The binder covered a largely hydrophobic surface of a bacterial TfoX N-terminal domain-containing protein, where strands and loops presented methionine, leucine and aromatic side chains, bordered by lysines and arginines. All structures here were computed, and every statement about binding is a prediction drawn from a modelled interface, not a measurement.

Target sequence: MAKFFSLTWAFEAFEDSPTFFTKRMFGGLAAYVEGKMVLVIFENPDDREYRGKVYNFDLWNGILLPLERKVHATLINDFPELINHPVLPKWLYLPMSNEYFETTIETISSLIAKNDPRFGIYPQTKTSKKLKKKK

Starting binder, a helical minibinder of 85 residues: GIEEELEKIFEEVIEKYQNGEDEEELAREFVEKMLEIMSPKDAKKALKDKIFDIAENDDFEGSYIILFFFLYGELEELLEEEEEQ

Predicted structure:
């Protein structure tokens, strides 16, 4: 039976784009627009421990934002509820338990729909330099 | 042993990825290679351990996380497909 995701409303502002698609990964569902992975939903509650530390929020139950470090400061300034993910600290995360979860994600989804350049990373693709290597 | 074979699988998938092969196609190919040498439960654990090993570096290479996320996702889809049969 295919896994059902209830957080797909997070994609509503951009899911009608002709470039939109999703992919399953690591127990979550990643959304792509314009060739970028812009948002990953996770719905796996009750996993709060990493490297002996127990967090007061679920580590894989919320929204992960893959992005570059250079945009962290501006995004955290605009959305102080965003944190670095404890396992993947290069990316930002908002646990579903956060009281601003719905309003923050709706705003971020709108920004993604407007092609805000702070969101998303391109998957690694062939580089012309690596393809041109002798071996 | 099995640990040595797994290291070869991970080294090869990373090398092909660095050479520009598509992560989705690599996931299909290399999950099958893993299942030739280990159970699905062991393969899930191996992939999770690999993801966490990469993430130990705060400046982790995001593309490698995505690659192993894809392998894990492909394994999940294959197991769901078999249960439906």
């Amino acid at each position: 039976m295919a896994k059902f995701f209830s957080l797909t409303w997070a994609f509503e502002a951009f899911e009608d784009s002709p470039t939109f698609f999703t992919k399953r990964m690591f127990g979550g569902l990643a959304a792509y627009v314009e060739g970028k992975m812009v948002l990953v939903i996770f719905e796996n509650p009750d996993d709060r421990e990493y490297r002996g530390k127990v967090y007061n929020f679920d580590l894989w139950n919320g929204i992960l934002l893959p992005l570059e470090r250079k945009v962290h400061a501006t995004l955290i300034n605009d959305f102080p509820e965003l944190i670095n993910h404890p396992v993947l600290p290069k990316w930002l995360y908002l646990p579903m338990s956060n009281e601003y979860f719905e309003t923050t994600i709706e705003t971020i989804s709108s920004l993604i729909a407007k092609n805000d350049p702070r969101f998303g990373i391109y998957p690694q693709t062939k580089t012309s330099k690596k393809l041109k290597k002798k071996k | 042993g099995i640990e040595e074979e797994l290291e070869k699988i991970f080294e090869e998938v990373i090398e092909k990825y660095q050479n520009g092969e598509d992560e989705e196609e690599l996931a299909r190919e290399f999950v099958e290679k893993m299942l030739e040498i280990m159970s699905p439960k062991d393969a899930k654990k191996a992939l999770k351990d690999k993801i966490f090993d990469i993430a130990e570096n705060d400046d982790f290479e995001g593309s490698y996380i995505i690659l192993f996320f894809f392998l894990y996702g492909e394994l999940e889809e294959l197991l769901e497909e078999e249960e439906e049969q």

The binder's fourth helix laid hydrophobic side chains against target Met25, Phe26, Met37, Leu88 and Trp91, and brought glutamates up to target Arg24. Its third helix met target Phe26, Tyr50, Arg51 and Val87, while its first helix reached target Gln124. Each candidate was made from the best design so far and compared with it.

## Candidate 1: N19M and E76W

Binder Asn19, in helix 1, only grazed target Lys126. Binder Glu76, in helix 4, formed a salt bridge with target Arg24 and a hydrogen bond to the backbone of target Gly27. The pair of mutations was predicted to impair binding and was dropped. The complex could not be modelled reliably, so the new contacts were unknown. A bulky indole may have suited the polar site at Arg24 poorly, but neither mutation was tested alone.

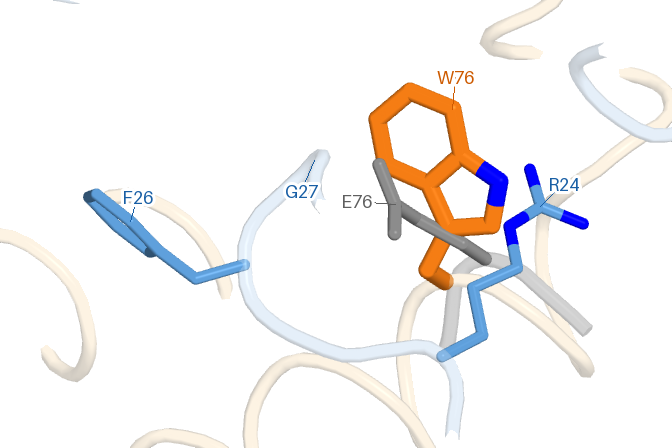
E76W is shown with the old side chain in gray, the new one in orange, and target Arg24, Phe26 and Gly27 in blue. Dashes in these pictures mark polar contacts in a single prediction; some don't hold up in repeat predictions, and the text doesn't count them.

## Candidate 2: Y17L and E23L

Binder Tyr17, in helix 1, rested on target Gln124, and binder Glu23, in helix 2, brushed target Pro123 and Gln124. Together the mutations were predicted to improve binding, and both were carried forward. Each leucine lay against Gln124 and hydrogen-bonded to it through the backbone. Elsewhere, binder Ile66 gained target Pro123, while binder Ile65 lost target Leu88 and Trp91. This target loop may have preferred less bulk at binder position 17 or an uncharged neighbour at 23.

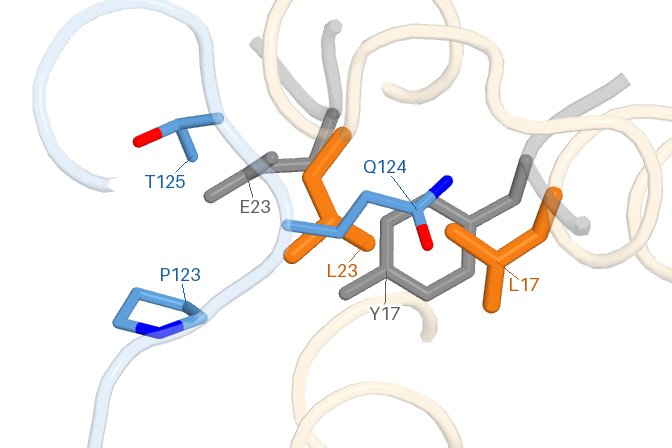
Y17L and E23L are shown beside target Pro123, Gln124 and Thr125.

## Candidate 3: F52Y and E56L

In helix 3, binder Phe52 contacted target Phe26, Tyr50 and Val87, while binder Glu56 now only skimmed target Tyr50 and Arg51. Predicted binding improved, making this the best design so far. Tyr52 kept Tyr50 and Val87, left Phe26 and gained a hydrogen bond to target Trp60, and Leu56 settled against Arg51. Binder Lys48 also formed a salt bridge with target Asp47, and binder Ile65 recovered its lost contacts. The added hydroxyl and a nonpolar partner for the arginine's aliphatic stem could each have helped.

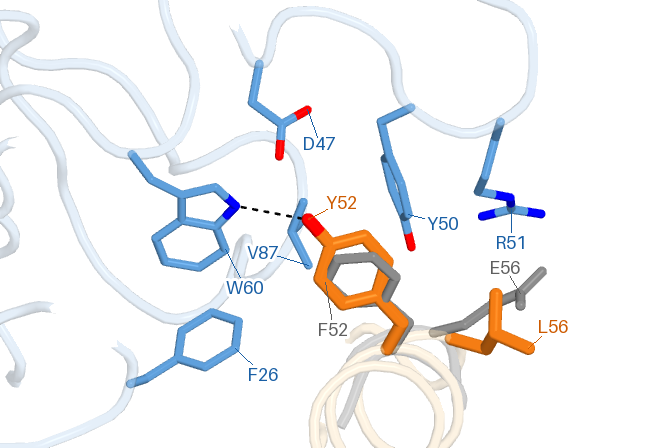
F52Y and E56L appear among target Phe26, Asp47, Tyr50, Arg51, Trp60 and Val87.

## Candidate 4: F70L

Binder Phe70, in helix 4, lay across the target strand residues Lys23 and Met25. Leucine was predicted to improve binding and was kept. It touched the same residues, while neighbouring binder Phe69 gained target Leu64 and binder Ile66 lost target Trp91. Replacing the rigid ring with a smaller side chain probably let the helix seat more comfortably.

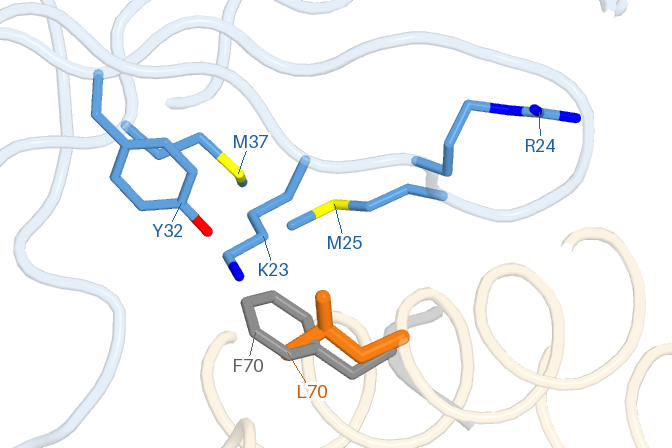
F70L is shown with target Lys23, Arg24, Met25, Tyr32 and Met37.

## Candidate 5: E21D

Binder Glu21, in the loop after helix 1, made a backbone hydrogen bond to target Gln124. Shortening it left predicted binding about the same, and the mutation was not kept. Asp21 made the same bond, as was reasonable for a contact that did not use the side chain.

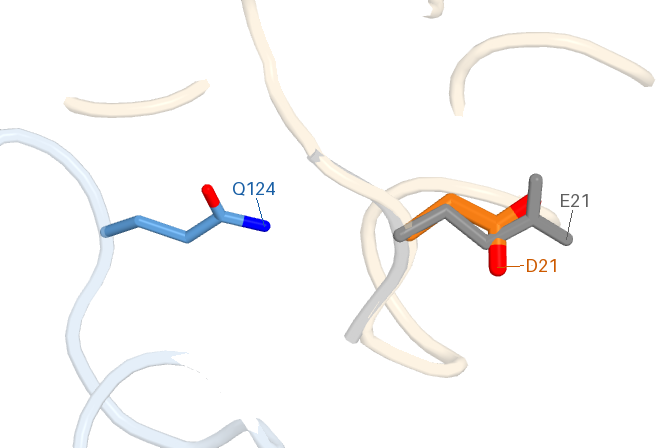
E21D is shown next to target Gln124.

## Candidate 6: E77D

Binder Glu77, in helix 4, leaned against target Arg24. No real change in binding was predicted, so glutamate stayed. Asp77 formed a salt bridge with Arg24, but that arginine already had binder Glu76 and Glu80 as partners, and another may have added little.

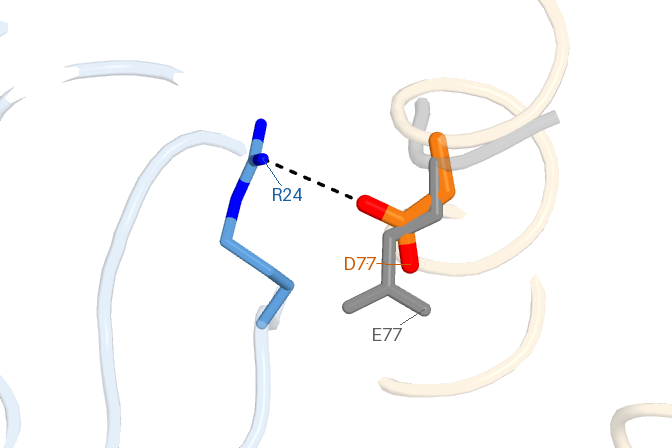
E77D is shown next to target Arg24.

## Candidate 7: L17V and L70Q

Binder Leu17 touched target Gln124, and binder Leu70 touched target Lys23 and Met25. The mutations were predicted to leave binding much as it was, and both leucines remained. Val17 hardly reached Gln124, Gln70 kept only Met25, and binder Leu23 lost its contacts with target Pro123 and Gln124. Those contacts thus seemed dispensable, and the earlier gain at position 70 probably owed more to removing the ring than to leucine itself.

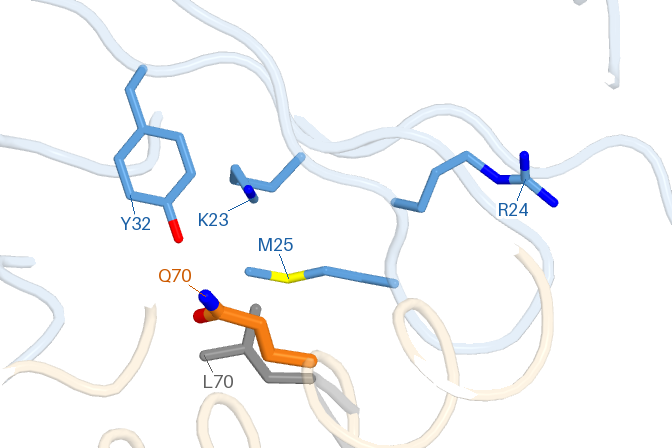
L70Q appears with target Lys23, Arg24, Met25 and Tyr32.

## Candidate 8: E24D and F69Y

Binder Glu24, in helix 2, lay against target Lys23. Binder Phe69, in helix 4, sat among target Met25, Phe26, Phe42, Trp60, Leu64 and Leu88, and shared a backbone hydrogen bond with Phe26. This candidate was predicted to impair binding severely and was discarded. No trustworthy model of the complex emerged. A hydroxyl forced into a snug hydrophobic pocket was a plausible cause, since burying an unpaired polar group is costly, though E24D could have contributed.

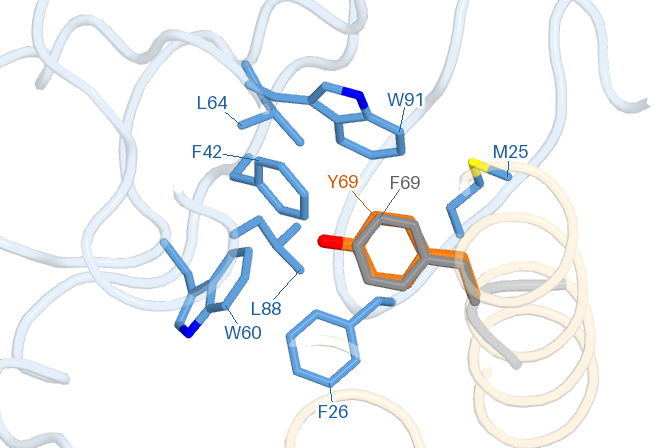
F69Y is shown among target Met25, Phe26, Phe42, Trp60, Leu64, Leu88 and Trp91.

## Candidate 9: I66V and E83R

In helix 4, binder Ile66 contacted target Met37, Ile121 and Pro123, whereas binder Glu83 had no consistent partner. Predicted binding held level, and neither mutation was adopted. Val66 lost Ile121 but kept the others, and Arg83 merely brushed target Met1. A slightly smaller hydrophobic side chain apparently sufficed at position 66.

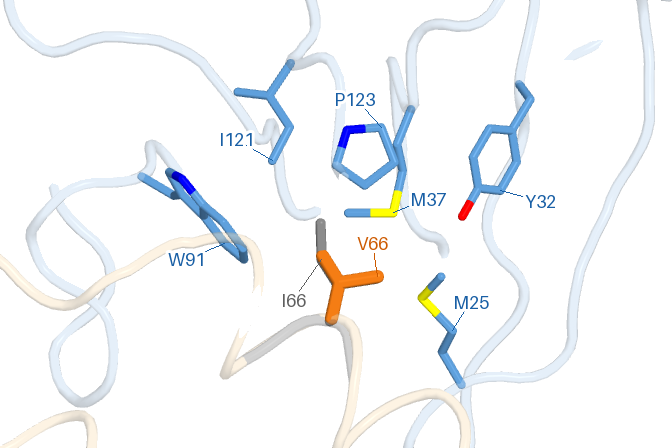
I66V is shown with target Met25, Tyr32, Met37, Trp91, Ile121 and Pro123.

## Candidate 10: L23Y and E76D

Binder Leu23 touched target Pro123 and Gln124, with a backbone hydrogen bond to the latter, and binder Glu76 bonded to target Arg24 and Gly27. The pair was predicted neither to improve nor to impair binding and was set aside. Tyr23 kept only Pro123, Asp76 scarcely reached its former partners, and binder Glu21 lost its bond to Gln124. The polar bonds of Glu76 therefore looked optional, suggesting that candidate 1 had suffered from tryptophan's bulk or from N19M.

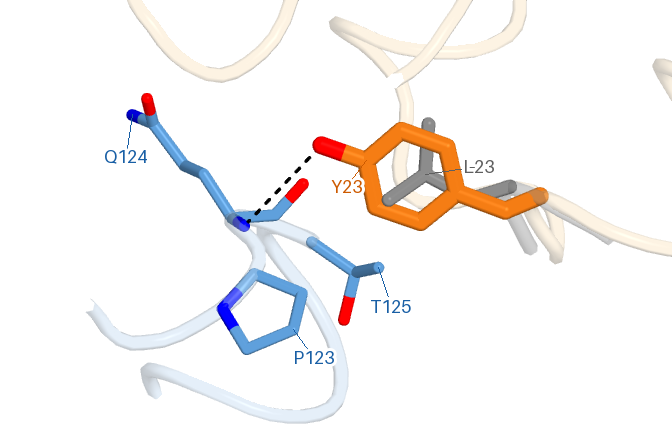
L23Y appears beside target Pro123, Gln124 and Thr125.

## Candidate 11: D58E

Binder Asp58, in the loop after helix 3, made a backbone hydrogen bond to target Arg69. The longer acid made no clear difference to predicted binding and was not retained. Glu58 kept that bond and reached target Pro89, while binder Ile66 traded target Ile121 for Trp91. With charge and backbone bond preserved, the site probably changed too little to matter.

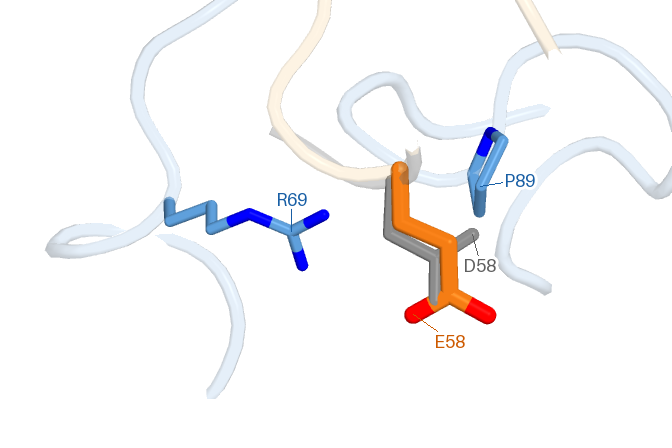
D58E is shown with target Arg69 and Pro89.

## Candidate 12: D22N

Binder Asp22, in the loop before helix 2, made only glancing contact with target Gln124. Binding was predicted to stay about the same, and aspartate remained. Asn22 was equally peripheral, which suggested that the charge here counted for little.

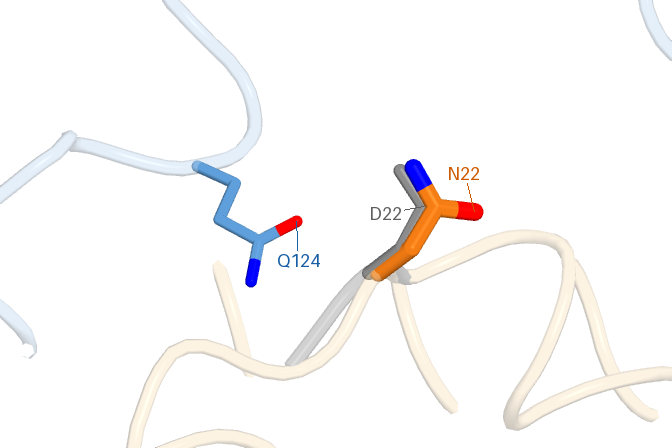
D22N is shown near target Gln124.

## Candidate 13: F60L

Binder Phe60, in the loop before helix 4, nestled against target Leu88, Lys90 and Trp91, and its backbone hydrogen-bonded to Lys90. Leucine left predicted binding essentially unchanged and was not carried forward. Leu60 retained only the backbone bond, and binder Asp59 lost its salt bridge with Lys90. New contacts, of binder Tyr52 with target Phe26 and binder Ile66 with target Trp91, may have compensated.

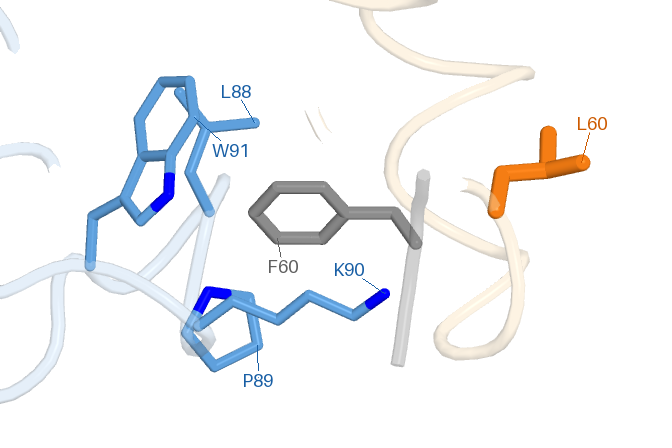
F60L appears with target Leu88, Pro89, Lys90 and Trp91.

## Candidate 14: D22E and I65V

Binder Asp22 grazed target Gln124, and binder Ile65, in helix 4, rested on target Leu88 and Trp91. The prediction was for similar binding, so the best design so far stood. Glu22 remained marginal and Val65 kept the same partners, so the extra carbon of isoleucine was probably not needed.

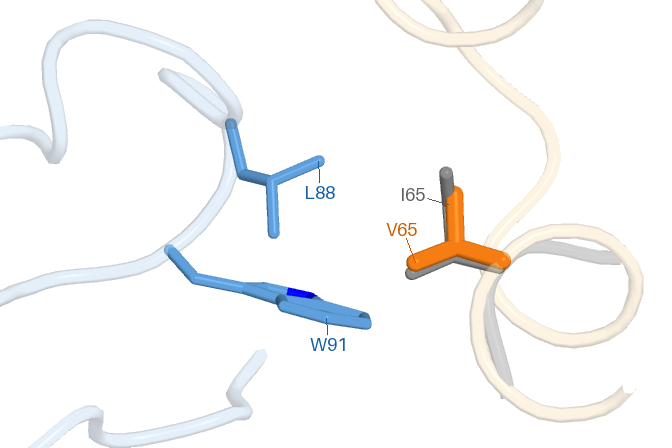
I65V is shown against target Leu88 and Trp91.

## Candidate 15: F69I

Binder Phe69 occupied the pocket lined by target Met25, Phe26, Phe42, Trp60, Leu64 and Leu88. Isoleucine was predicted to impair binding greatly and was rejected. Ile69 kept Met25, Phe26 and the backbone hydrogen bond, but no longer reached Phe42, Trp60, Leu64 or Leu88. This single mutation implied that hydrophobicity alone was insufficient, and that the pocket needed the reach and flat shape of a phenyl ring.

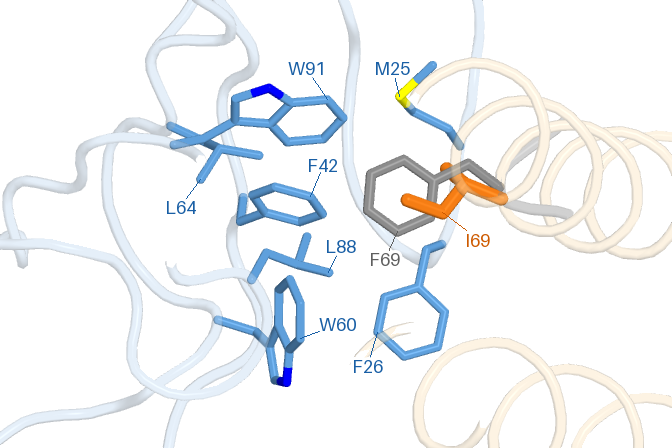
F69I is shown among target Met25, Phe26, Phe42, Trp60, Leu64, Leu88 and Trp91.

## Candidate 16: F60Y and E84A

Binder Phe60 contacted target Leu88, Lys90 and Trp91, while binder Glu84, at the end of helix 4, skimmed target Met1 and Ala2. Predicted binding hardly moved, and neither mutation was kept. Tyr60 hydrogen-bonded to the backbone of Leu88 and Lys90 and touched target Pro89 in place of Trp91, and Ala84 just reached Met1. The new bonds may only have repaid the cost of taking the hydroxyl out of water.

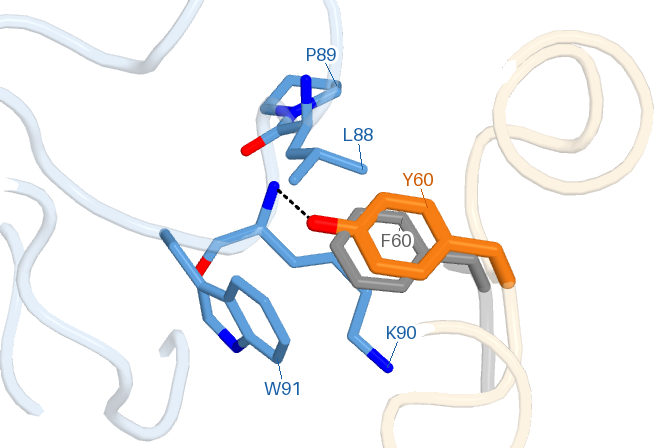
F60Y is shown beside target Leu88, Pro89, Lys90 and Trp91.

## Candidate 17: I66K and E83D

Binder Ile66 sat against target Met37, Ile121 and Pro123, and binder Glu83 made no lasting contact. The mutations were predicted to impair binding sharply and were dropped. Lys66 touched target Met25 and Met37 but lost Ile121 and Pro123, while Asp83 only brushed target Met1. Binder Leu17, Glu21 and Leu23 also lost contacts with target Pro123 or Gln124. A charge in a hydrophobic patch was the likelier cause, though I66K was not tested alone.

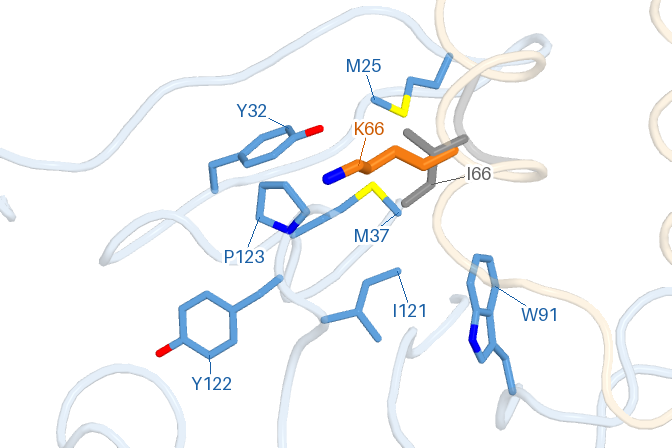
I66K appears among target Met25, Tyr32, Met37, Trp91, Ile121, Tyr122 and Pro123.

## The final design and its lessons

Candidate 4, carrying Y17L, E23L, F52Y, E56L and F70L, was the best overall. Its interface was modelled with confidence, and it was predicted to bind far better than the starting design.

Final sequence: GIEEELEKIFEEVIEKLQNGEDLEELAREFVEKMLEIMSPKDAKKALKDKIYDIALNDDFEGSYIILFFLLYGELEELLEEEEEQ

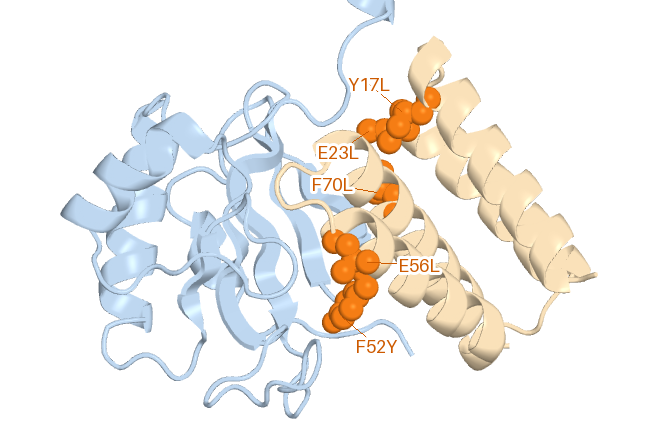
The whole final complex is shown with the target in pale blue, the binder in pale orange and the side chains that differ from the start as orange spheres.

The predictions favored an interface built around the hydrophobic face of binder helix 4. They called for phenylalanine at position 69, reaching target Phe42, Trp60, Leu64 and Leu88, and accepted isoleucine or valine at 65 and 66. At position 70, over target Met25, leucine was preferred to phenylalanine, and glutamine was tolerated.

Around that centre, they favored binder Tyr52 with Leu56, facing target Trp60 and Arg51, and an aliphatic residue at binder position 17 with an uncharged one at 23, facing target Pro123 and Gln124. Both gains were shown only for the pairs. The substitutions tried at binder positions 21, 22, 58, 60, 77 and 84 changed little, even when they added a salt bridge or hydrogen bonds.

The clearest thing to avoid was shrinking the ring of binder Phe69 to isoleucine. With less certainty, because each came with a second mutation, the predictions also argued against a hydroxyl at 69, a charge at 66 and a bulky aromatic side chain at 76.